Changing a minibinder against a fungal cell wall galactomannoprotein

The target was a cell wall galactomannoprotein from the fungal order Helotiales, and the sequence used may represent a single domain of it.

Target sequence: MVRCYSFLFFGLIATSTAATVAQVADDITALNLKVKKLTKTVNAYQGGFVGALPQLNALVPVYLSLLKGVADTAALPPSVSVTDSYTIIDLVNSTLAVDNPIAIDALVAKKSLYKAAGLNDFLVAAVGLLELGHESFTLNTLKRVPPEASADGIAVTDVITNALLYGIHVFEAN

The site lay across a set of target helices, where many hydrophobic side chains were mixed with some polar and acidic ones. The binder was a 65-residue miniprotein that faced this surface with two helices and the loop between them.

Starting binder sequence: DYEETARRLLRLLKEIEARSKKNPRKRKKYERLFRALGSFLFDIVERLADISPEFRREVEELLRR

Computed backbone of the complex, before any changes:
Amino acid sequence: MVRCYSFLFFGLIATSTAATVAQVADDITALNLKVKKLTKTVNAYQGGFVGALPQLNALVPVYLSLLKGVADTAALPPSVSVTDSYTIIDLVNSTLAVDNPIAIDALVAKKSLYKAAGLNDFLVAAVGLLELGHESFTLNTLKRVPPEASADGIAVTDVITNALLYGIHVFEAN
Amino acid sequence: DYEETARRLLRLLKEIEARSKKNPRKRKKYERLFRALGSFLFDIVERLADISPEFRREVEELLRR
């Protein structure tokens, strides 16, 4: 005799939950910590091809954290309140918008070492990958932000965009 | 451990490949990034003497020519 558990299977099959602003805030905080760790590896870099492997070890968590943020912002409700919008904007402004330019400046300060190691194309590609994820994160978030917060959201994300593009241009020309 | 470091790059390349398949509009851009980072992985594998034969085959298979 087979027991029926249809009510349990019904409850498990039918739902996907929206992401929350709190989850996105956690994603921003986690990403920012990994950006700061990447900066530490760049500051410690003394040159050479093998000497750059710690940057690779730090870069992968940055990208994977960014992809989690991209996924969670894509799963947000279709609109978020003005209050919740400023939770995100103010957090990005005090974390990623500060620490992304610092990370890029650290790379640029080492540009002669990276050139001598033959790593310009690697850095262009790595920062390009981060810029693609940042674009997706930004588009997902700004679609949900009400008109009252839109200009402030654009301004904060432009700080990050401009830093990443600056890094790409430096290593393309280097 | 240099092989562990290189395995992190291999994981990243697999993610780029997966995203390329899911995003046809940006596939060409993802493919360019894959090739640049793949070239770097190939250089790691060629320069590091302690890379296992199993991992070397895995890299060669992903980067197939």
């Amino acid at each position: 005799m087979v027991r029926c558990y249809s009510f349990l299977f019904f409850g498990l099959i039918a739902t996907s939950t929206a992401a929350t602003v709190a989850q996105v805030a956690d994603d921003i905080t986690a990403l920012n910590l990994k950006v700061k760790k990447l900066t530490k590896t760049v500051n410690a870099y003394q040159g050479g091809f093998v000497g750059a492997l710690p940057q690779l070890n730090a870069l992968v968590p940055v990208y994977l954290s960014l992809l989690k943020g991209v996924a969670d912002t894509a799963a947000l409700p279709p609109s978020v309140s003005v209050t919740d919008s400023y939770t995100i904007i103010d957090l990005v402004n005090s974390t990623l918008a500060v620490d992304n330019p610092i990370a890029i400046d650290a790379l640029v300060a080492k540009k002669s070492l990276y050139k001598a190691a033959g790593l310009n194309d690697f850095l262009v590609a790595a920062v390009g990958l981060l810029e693609l994820g940042h674009e997706s994160f930004t588009l997902n978030t700004l679609k949900r932000v009400p008109p009252e917060a839109s200009a402030d959201g654009i301004a904060v994300t432009d700080v990050i965009t401009n830093a990443l593009l600056y890094g790409i241009h430096v290593f393309e020309a280097n | 451990d240099y092989e562990e470091t290189a395995r992190r790059l291999l994981r990243l390349l697999k993610e780029i490949e997966a995203r390329s398949k899911k995003n046809p509009r940006k596939r060409k851009k993802y493919e360019r990034l894959f090739r640049a980072l793949g070239s770097f992985l190939f250089d790691i594998v060629e320069r590091l003497a302690d890379i296992s034969p199993e991992f070397r085959r895995e890299v060669e298979e992903l980067l197939r020519r």

The binder's first helix ran along the target from Val50 to Leu67, and its second crossed target Leu132, Ala125 and Phe122 on the way to Phe49. A script chose the changes, and each variant was built from and compared with the running best, initially the starting design. All structures and effects on binding described here were computed, so they are plausible estimates and not measurements.

The first variant changed binder Phe40 to Met in the second helix, where the ring had rested against target Phe49, Leu119 and Phe122. It ranked worse, and the binder could no longer be placed on the target with confidence. A flexible chain may have suited this hydrophobic cluster less well, but there were no reliable contacts to confirm that.

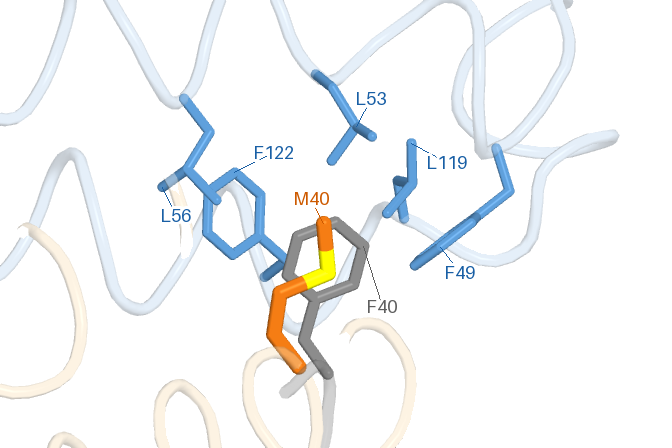
Binder Phe40 to Met near target Phe49, Leu119 and Phe122, with the old side chain in gray, the new one in orange and target residues in blue. These views use one predicted model apiece and draw its polar contacts as dashes; a bond that most other predictions lack is treated as absent in the text.

Binder Lys29, which leaned on target Leu132 from the beginning of the second helix, was changed to Ala. Computed binding went down, and the binder's position became uncertain. Lysine has a long hydrocarbon stem beneath its charge, and alanine was probably too short to replace it against the leucine.

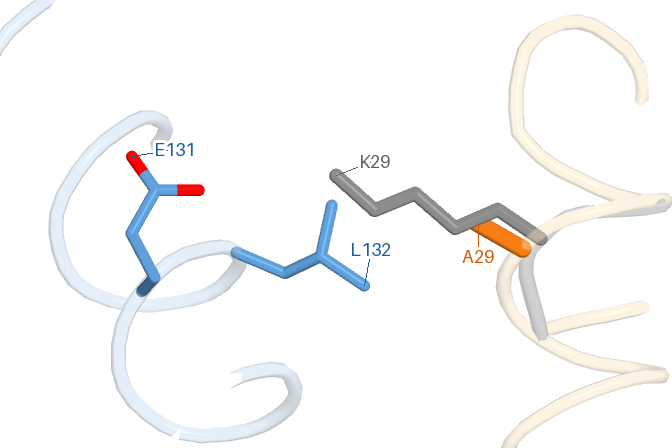
Binder Lys29 to Ala, laid onto the earlier design's pose, beside target Glu131 and Leu132.

Two second-helix changes came together, Leu37 to Arg and Phe40 to Trp. The leucine had touched target Phe122 and Ala125, next to the cluster that held the phenylalanine. The pair was predicted to be harmful and gave no trustworthy complex. A buried charge or an oversized ring could each have been responsible.

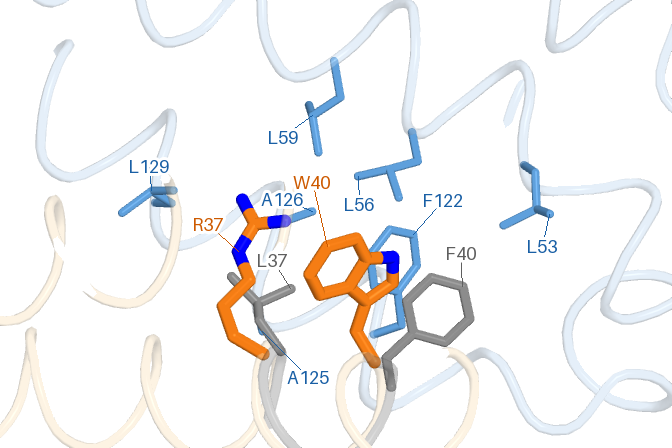
Binder Leu37 to Arg and Phe40 to Trp, laid onto the earlier design's pose, among target Leu53, Leu56, Phe122 and Ala125.

Another second-helix variant combined Leu33 to Arg with Arg47 to Lys. Binder Leu33 had covered target Ala125 and Leu129, while Arg47 had lain against target Phe49. This variant ranked worse, with no dependable placement. Putting a charge on a nonpolar patch seemed the likelier cause, although the two changes were not separated.

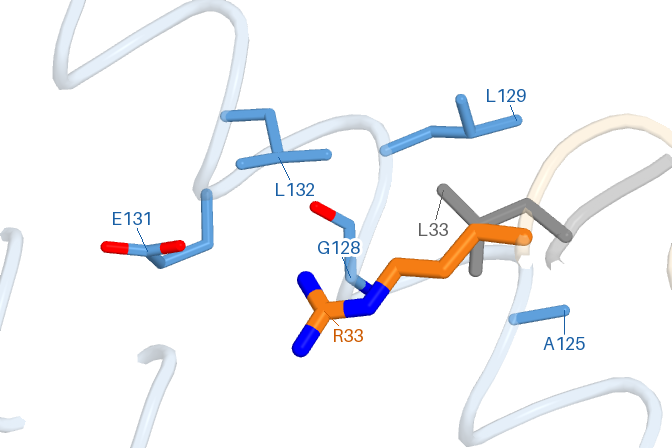
Binder Leu33 to Arg opposite target Ala125, Gly128, Leu129 and Leu132.

In the binder's first helix, Leu12 to Met was paired with Glu15 to Trp. The leucine had nestled among target Val60, Tyr63 and Leu129, whereas the glutamate had only grazed Leu64 and Leu67. Together the changes were predicted to weaken binding, and the arrangement of the complex was left in doubt. Either the loss of leucine's branched shape or the bulk of tryptophan might have spoiled the fit.

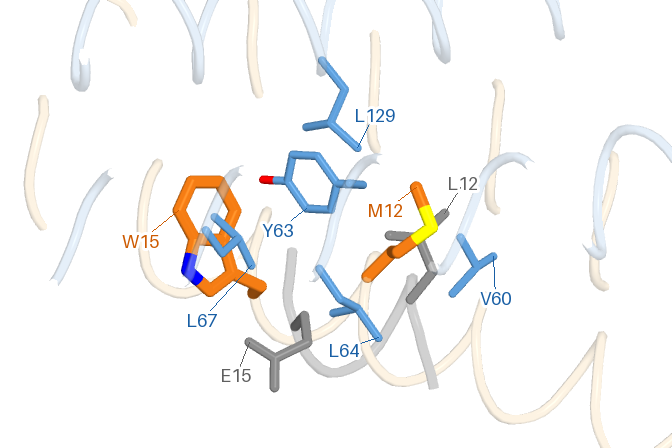
Binder Leu12 to Met and Glu15 to Trp with target Val60, Tyr63, Leu64, Leu67 and Leu129.

Binder Glu15, at the fringe of target Leu64 and Leu67, was then changed to Leu on its own. Computed binding stayed about level, and the change was not kept. The leucine merely brushed target Tyr63, Leu64 and Leu67, and binder Leu12 lost its contact with target Val60. A hydrophobic side chain generally helps by burying surface, and this one apparently buried little.

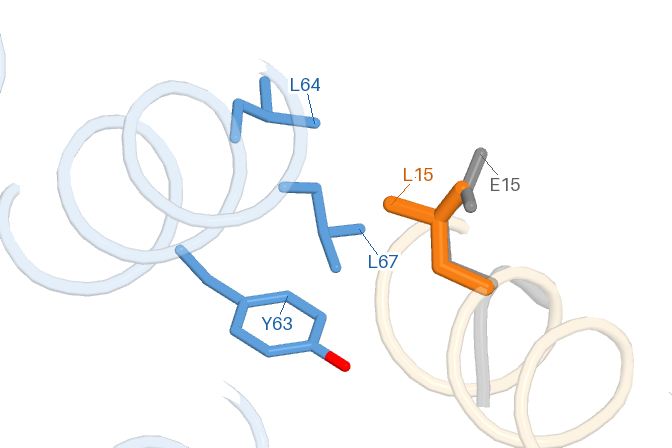
Binder Glu15 to Leu near target Tyr63, Leu64 and Leu67.

One turn further along the first helix, Arg19 to Tyr replaced a residue that had rested on target Leu67. The change was predicted to be harmless but brought no clear gain, so it was set aside. The tyrosine reached target Val70 as well as Leu67, while binder Glu15 settled against target Leu64 and binder Tyr30 against target Leu129. The contacts did not explain why this extra packing went unrewarded.

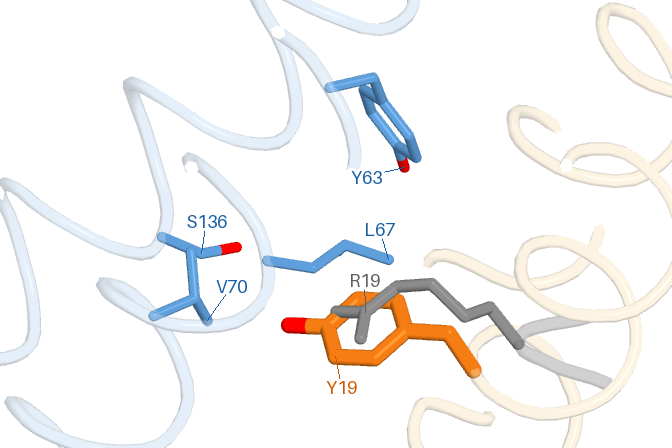
Binder Arg19 to Tyr with target Tyr63, Leu67, Val70 and Ser136.

The next variant joined Lys26 to Tyr, in the loop, with Ala36 to Arg, in the second helix. The lysine had touched target Leu132 and formed a salt bridge with Glu135, and the alanine had sat just within reach of target Asp121 and Ala125. Computed binding fell, and no reliable complex emerged. Tyrosine could not have kept the salt bridge, and arginine may have been crowded, so either could have contributed.

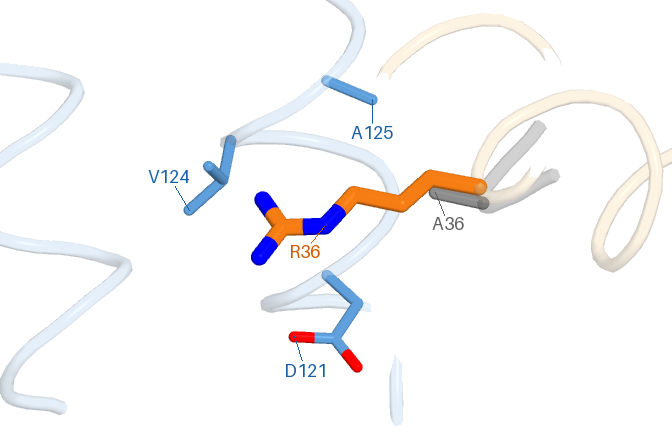
Binder Ala36 to Arg facing target Asp121, Val124 and Ala125.

Binder Lys29, still lying against target Leu132, was changed to Pro. The variant ranked worse, and its placement was unreliable. Proline lacks both the reach of lysine and the backbone hydrogen used in helical bonding, so it may have removed a contact and disturbed the second helix as well.

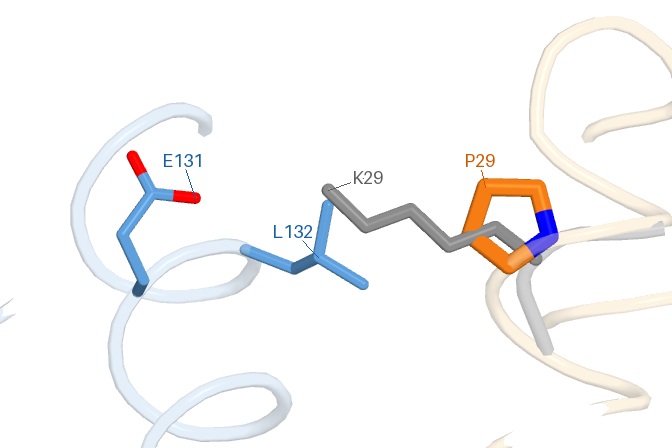
Binder Lys29 to Pro beside target Glu131 and Leu132.

The same binder residue, with its contact to target Leu132, was next changed from Lys29 to Arg. This variant ranked far better and became the running best. The arginine stayed on Leu132 and added salt bridges to target Glu131 and Glu135. Elsewhere, binder Arg11 met target Leu64, and binder Arg8 lost its original hydrogen bond to target Asn57. Lysine and arginine carry the same charge, so the gain probably came from geometry: arginine's longer reach and broad guanidinium group could span the glutamates while its stem covered the leucine.

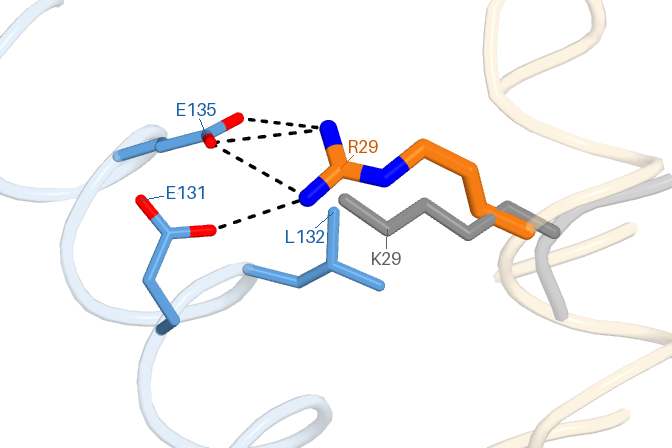
Binder Lys29 to Arg with target Glu131, Leu132 and Glu135.

With Arg29 in place, Phe40 to Met was tried again, removing the binder's ring from the cluster around target Phe49 and Phe122. The change was predicted to weaken binding greatly, and once more the binder had no convincing position. The new salt bridges at the other end of the helix evidently could not compensate for methionine here.

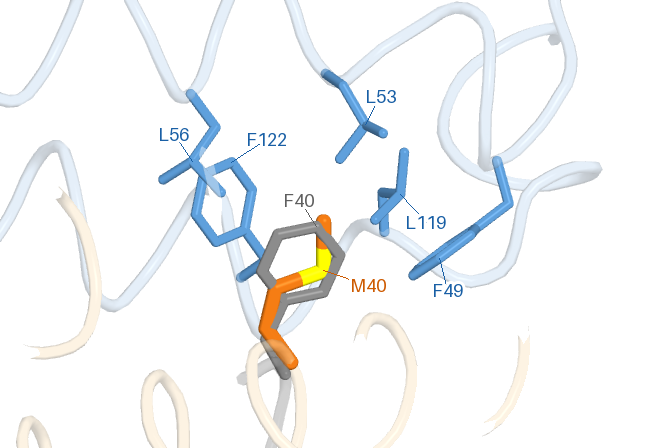
Binder Phe40 to Met among target Phe49, Leu53, Leu56, Leu119 and Phe122.

Binder Arg29 to Met replaced the side chain that bridged target Glu131 and Glu135 and lay over Leu132. Computed binding went down sharply. Methionine preserved the leucine contact but made no salt bridges. Binder Arg8 regained its hydrogen bond to target Asn57 and binder Tyr30 touched target Leu129, without making up the loss. Since methionine roughly mimics the stem of arginine, this comparison suggested that the charged tip supplied most of arginine's advantage.

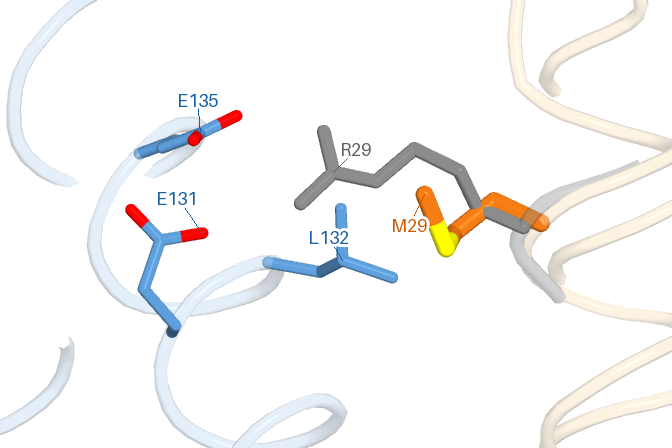
Binder Arg29 to Met beside target Glu131, Leu132 and Glu135.

In the first helix, Arg8 to Asn altered a residue that touched target Asn57 and Val60 and, in the running best, hydrogen-bonded to the backbone of Asn57. The change was predicted to be helpful and was carried forward with Arg29. The asparagine formed a hydrogen bond with Asn57 and remained against Val60. A short amide may have matched this nearby polar partner while giving up less freedom of movement than a long arginine.

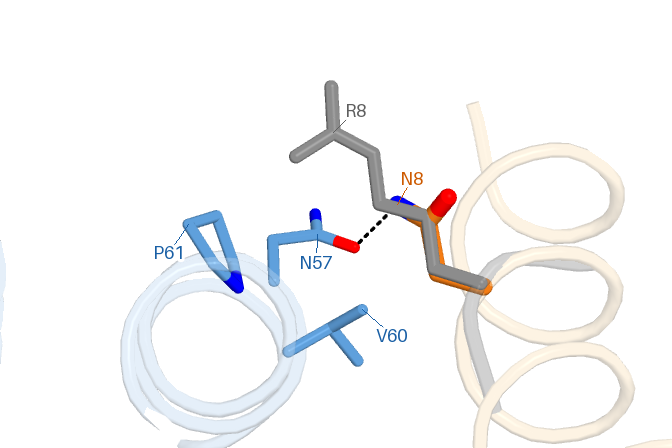
Binder Arg8 to Asn near target Asn57, Val60 and Pro61.

Leu33 to Tyr and Phe42 to Arg were made together in the second helix. In the running best, the leucine touched target Ala125, Gly128, Leu129 and Leu132, while the phenylalanine had no consistent partner on the target. The variant ranked better, and both changes entered the running best. Tyr33 kept the leucine's contacts and extended to target Val124, whereas Arg42 also made no lasting contact. Binder Arg32 gained a salt bridge to target Glu172, and binder Tyr30 and Ala36 met target Leu129 and Asp121, respectively. The small alanine and glycine on the target plausibly left room for a flat ring, but an indirect contribution from Arg42 could not be excluded.

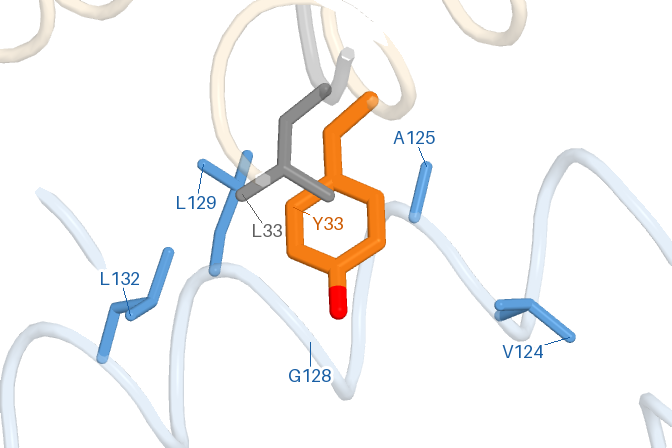
Binder Leu33 to Tyr opposite target Val124, Ala125, Gly128, Leu129 and Leu132.

A further second-helix pair was Tyr30 to Glu and Arg47 to Leu. The tyrosine had covered target Leu129 and Leu132, and the arginine had lain along target Phe49. This combination was predicted to be very harmful. Glu30 held only Leu132, and Leu47 scarcely reached Phe49, although binder Ile16 and Leu37 picked up target Tyr63 and Leu129, respectively. Both changed positions lost packing, and the glutamate brought negative charge toward an acidic region, so the blame could not be assigned to one.

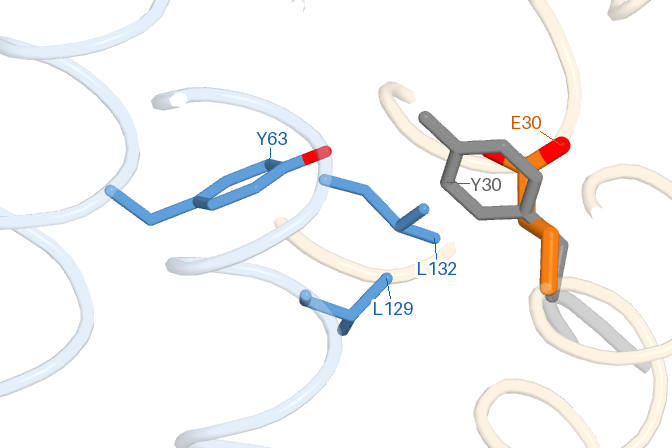
Binder Tyr30 to Glu with target Tyr63, Leu129 and Leu132.

Binder Arg47, the neighbor of target Phe49, was then changed alone to Tyr. Computed binding went down. The tyrosine lay against target Val50 instead of Phe49, which suggested that the original contact was worth keeping. Arginine can lie favorably across an aromatic face, and a more rigid side chain may have been unable to follow the same path.

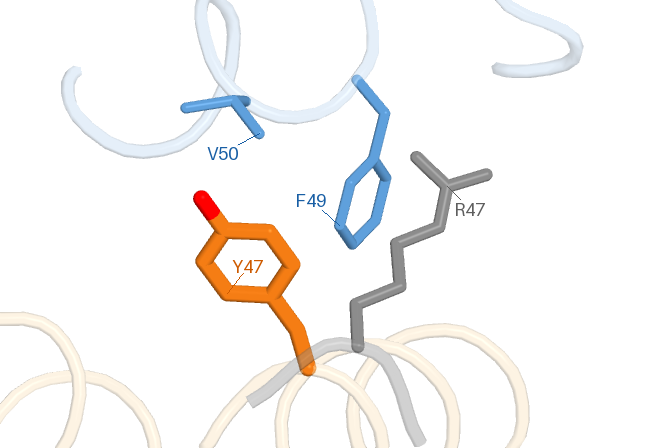
Binder Arg47 to Tyr beside target Phe49 and Val50.

Binder Phe40 to Glu put an acid in place of a ring that by then touched target Phe49, Leu53, Leu56, Leu119 and Phe122. The variant ranked about the same and was not adopted. Glutamate retained only Phe122, while binder Leu9 parted from target Leu56 and binder Asp43 from target Phe49. These losses did not explain the outcome, especially when methionine had fared poorly, and they cautioned against calling the ring essential.

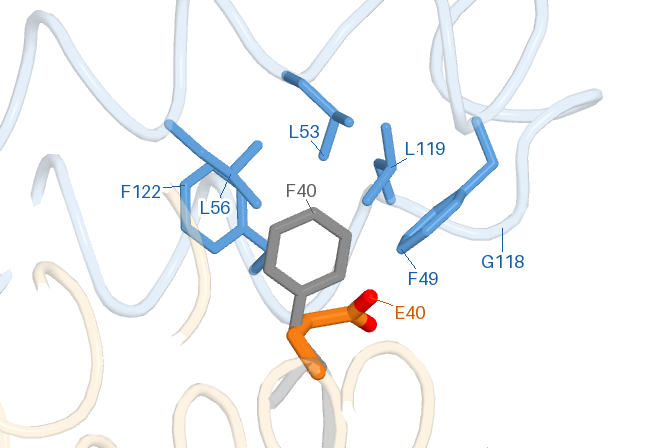
Binder Phe40 to Glu among target Phe49, Leu53, Leu56, Leu119 and Phe122.

In the first helix, Leu12 to His changed the residue seated against target Val60 and Tyr63. It ranked far worse. Histidine touched only Tyr63, and binder Thr5 lost contact with target Leu53. A flat, polar ring probably fitted this hydrophobic spot poorly and may have shifted the helix.

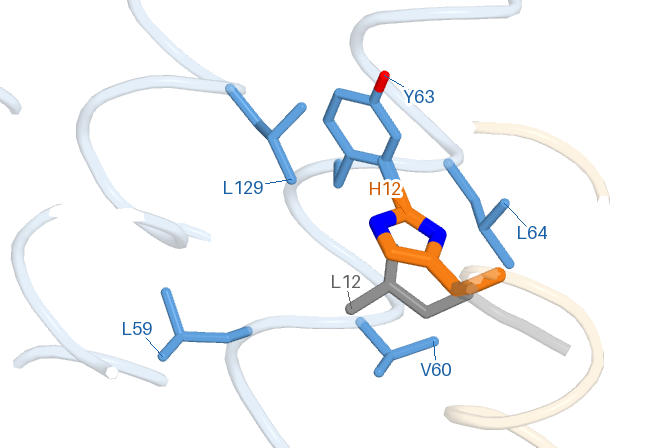
Binder Leu12 to His near target Val60, Tyr63, Leu64 and Leu129.

The best design overall carried Arg8 to Asn, Lys29 to Arg, Leu33 to Tyr and Phe42 to Arg. It ranked far better than the start, and its interface was predicted with confidence.

Final binder sequence: DYEETARNLLRLLKEIEARSKKNPRKRKRYERYFRALGSFLRDIVERLADISPEFRREVEELLRR

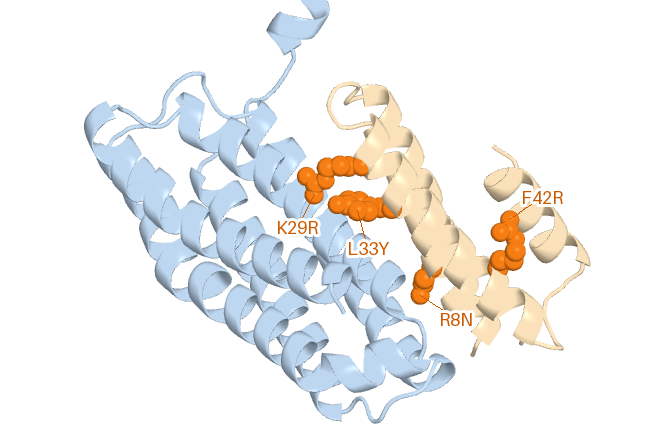
The whole final complex, with the target in pale blue, the binder in pale orange and the side chains that differ from the start as orange spheres.

For this target, the predictions favored a hydrophobic binding face with positive charges placed to meet the acidic edge of the site. The clearest preference was for arginine at binder position 29, covering target Leu132 and pairing with Glu131 and Glu135. Binder Lys26 and Arg32 also formed salt bridges, though neither was tested alone. On the first helix, the predictions favored asparagine at position 8 to hydrogen-bond with target Asn57, and leucine at 12 against target Val60 and Tyr63.

On the second helix, they favored arginine over tyrosine at 47, beside target Phe49. They also supported tyrosines at 30 and 33 over the target surface from Val124 to Leu132, although that evidence came from paired changes, with Tyr33 arriving alongside Arg42. Binder Leu37 and Phe40 supplied hydrophobic packing around target Phe122, but position 40 followed no simple rule, tolerating glutamate and not methionine.

The predictions disfavored short or uncharged residues at binder position 29 and histidine at 12. Less certainly, they disfavored charged residues at 30, 33, 36 and 37. Leucine at 15 and tyrosine at 19 left computed binding about where it was, so extra hydrophobic surface at the margin appeared to count for less than side chains whose length, shape and charge matched a particular partner on the target.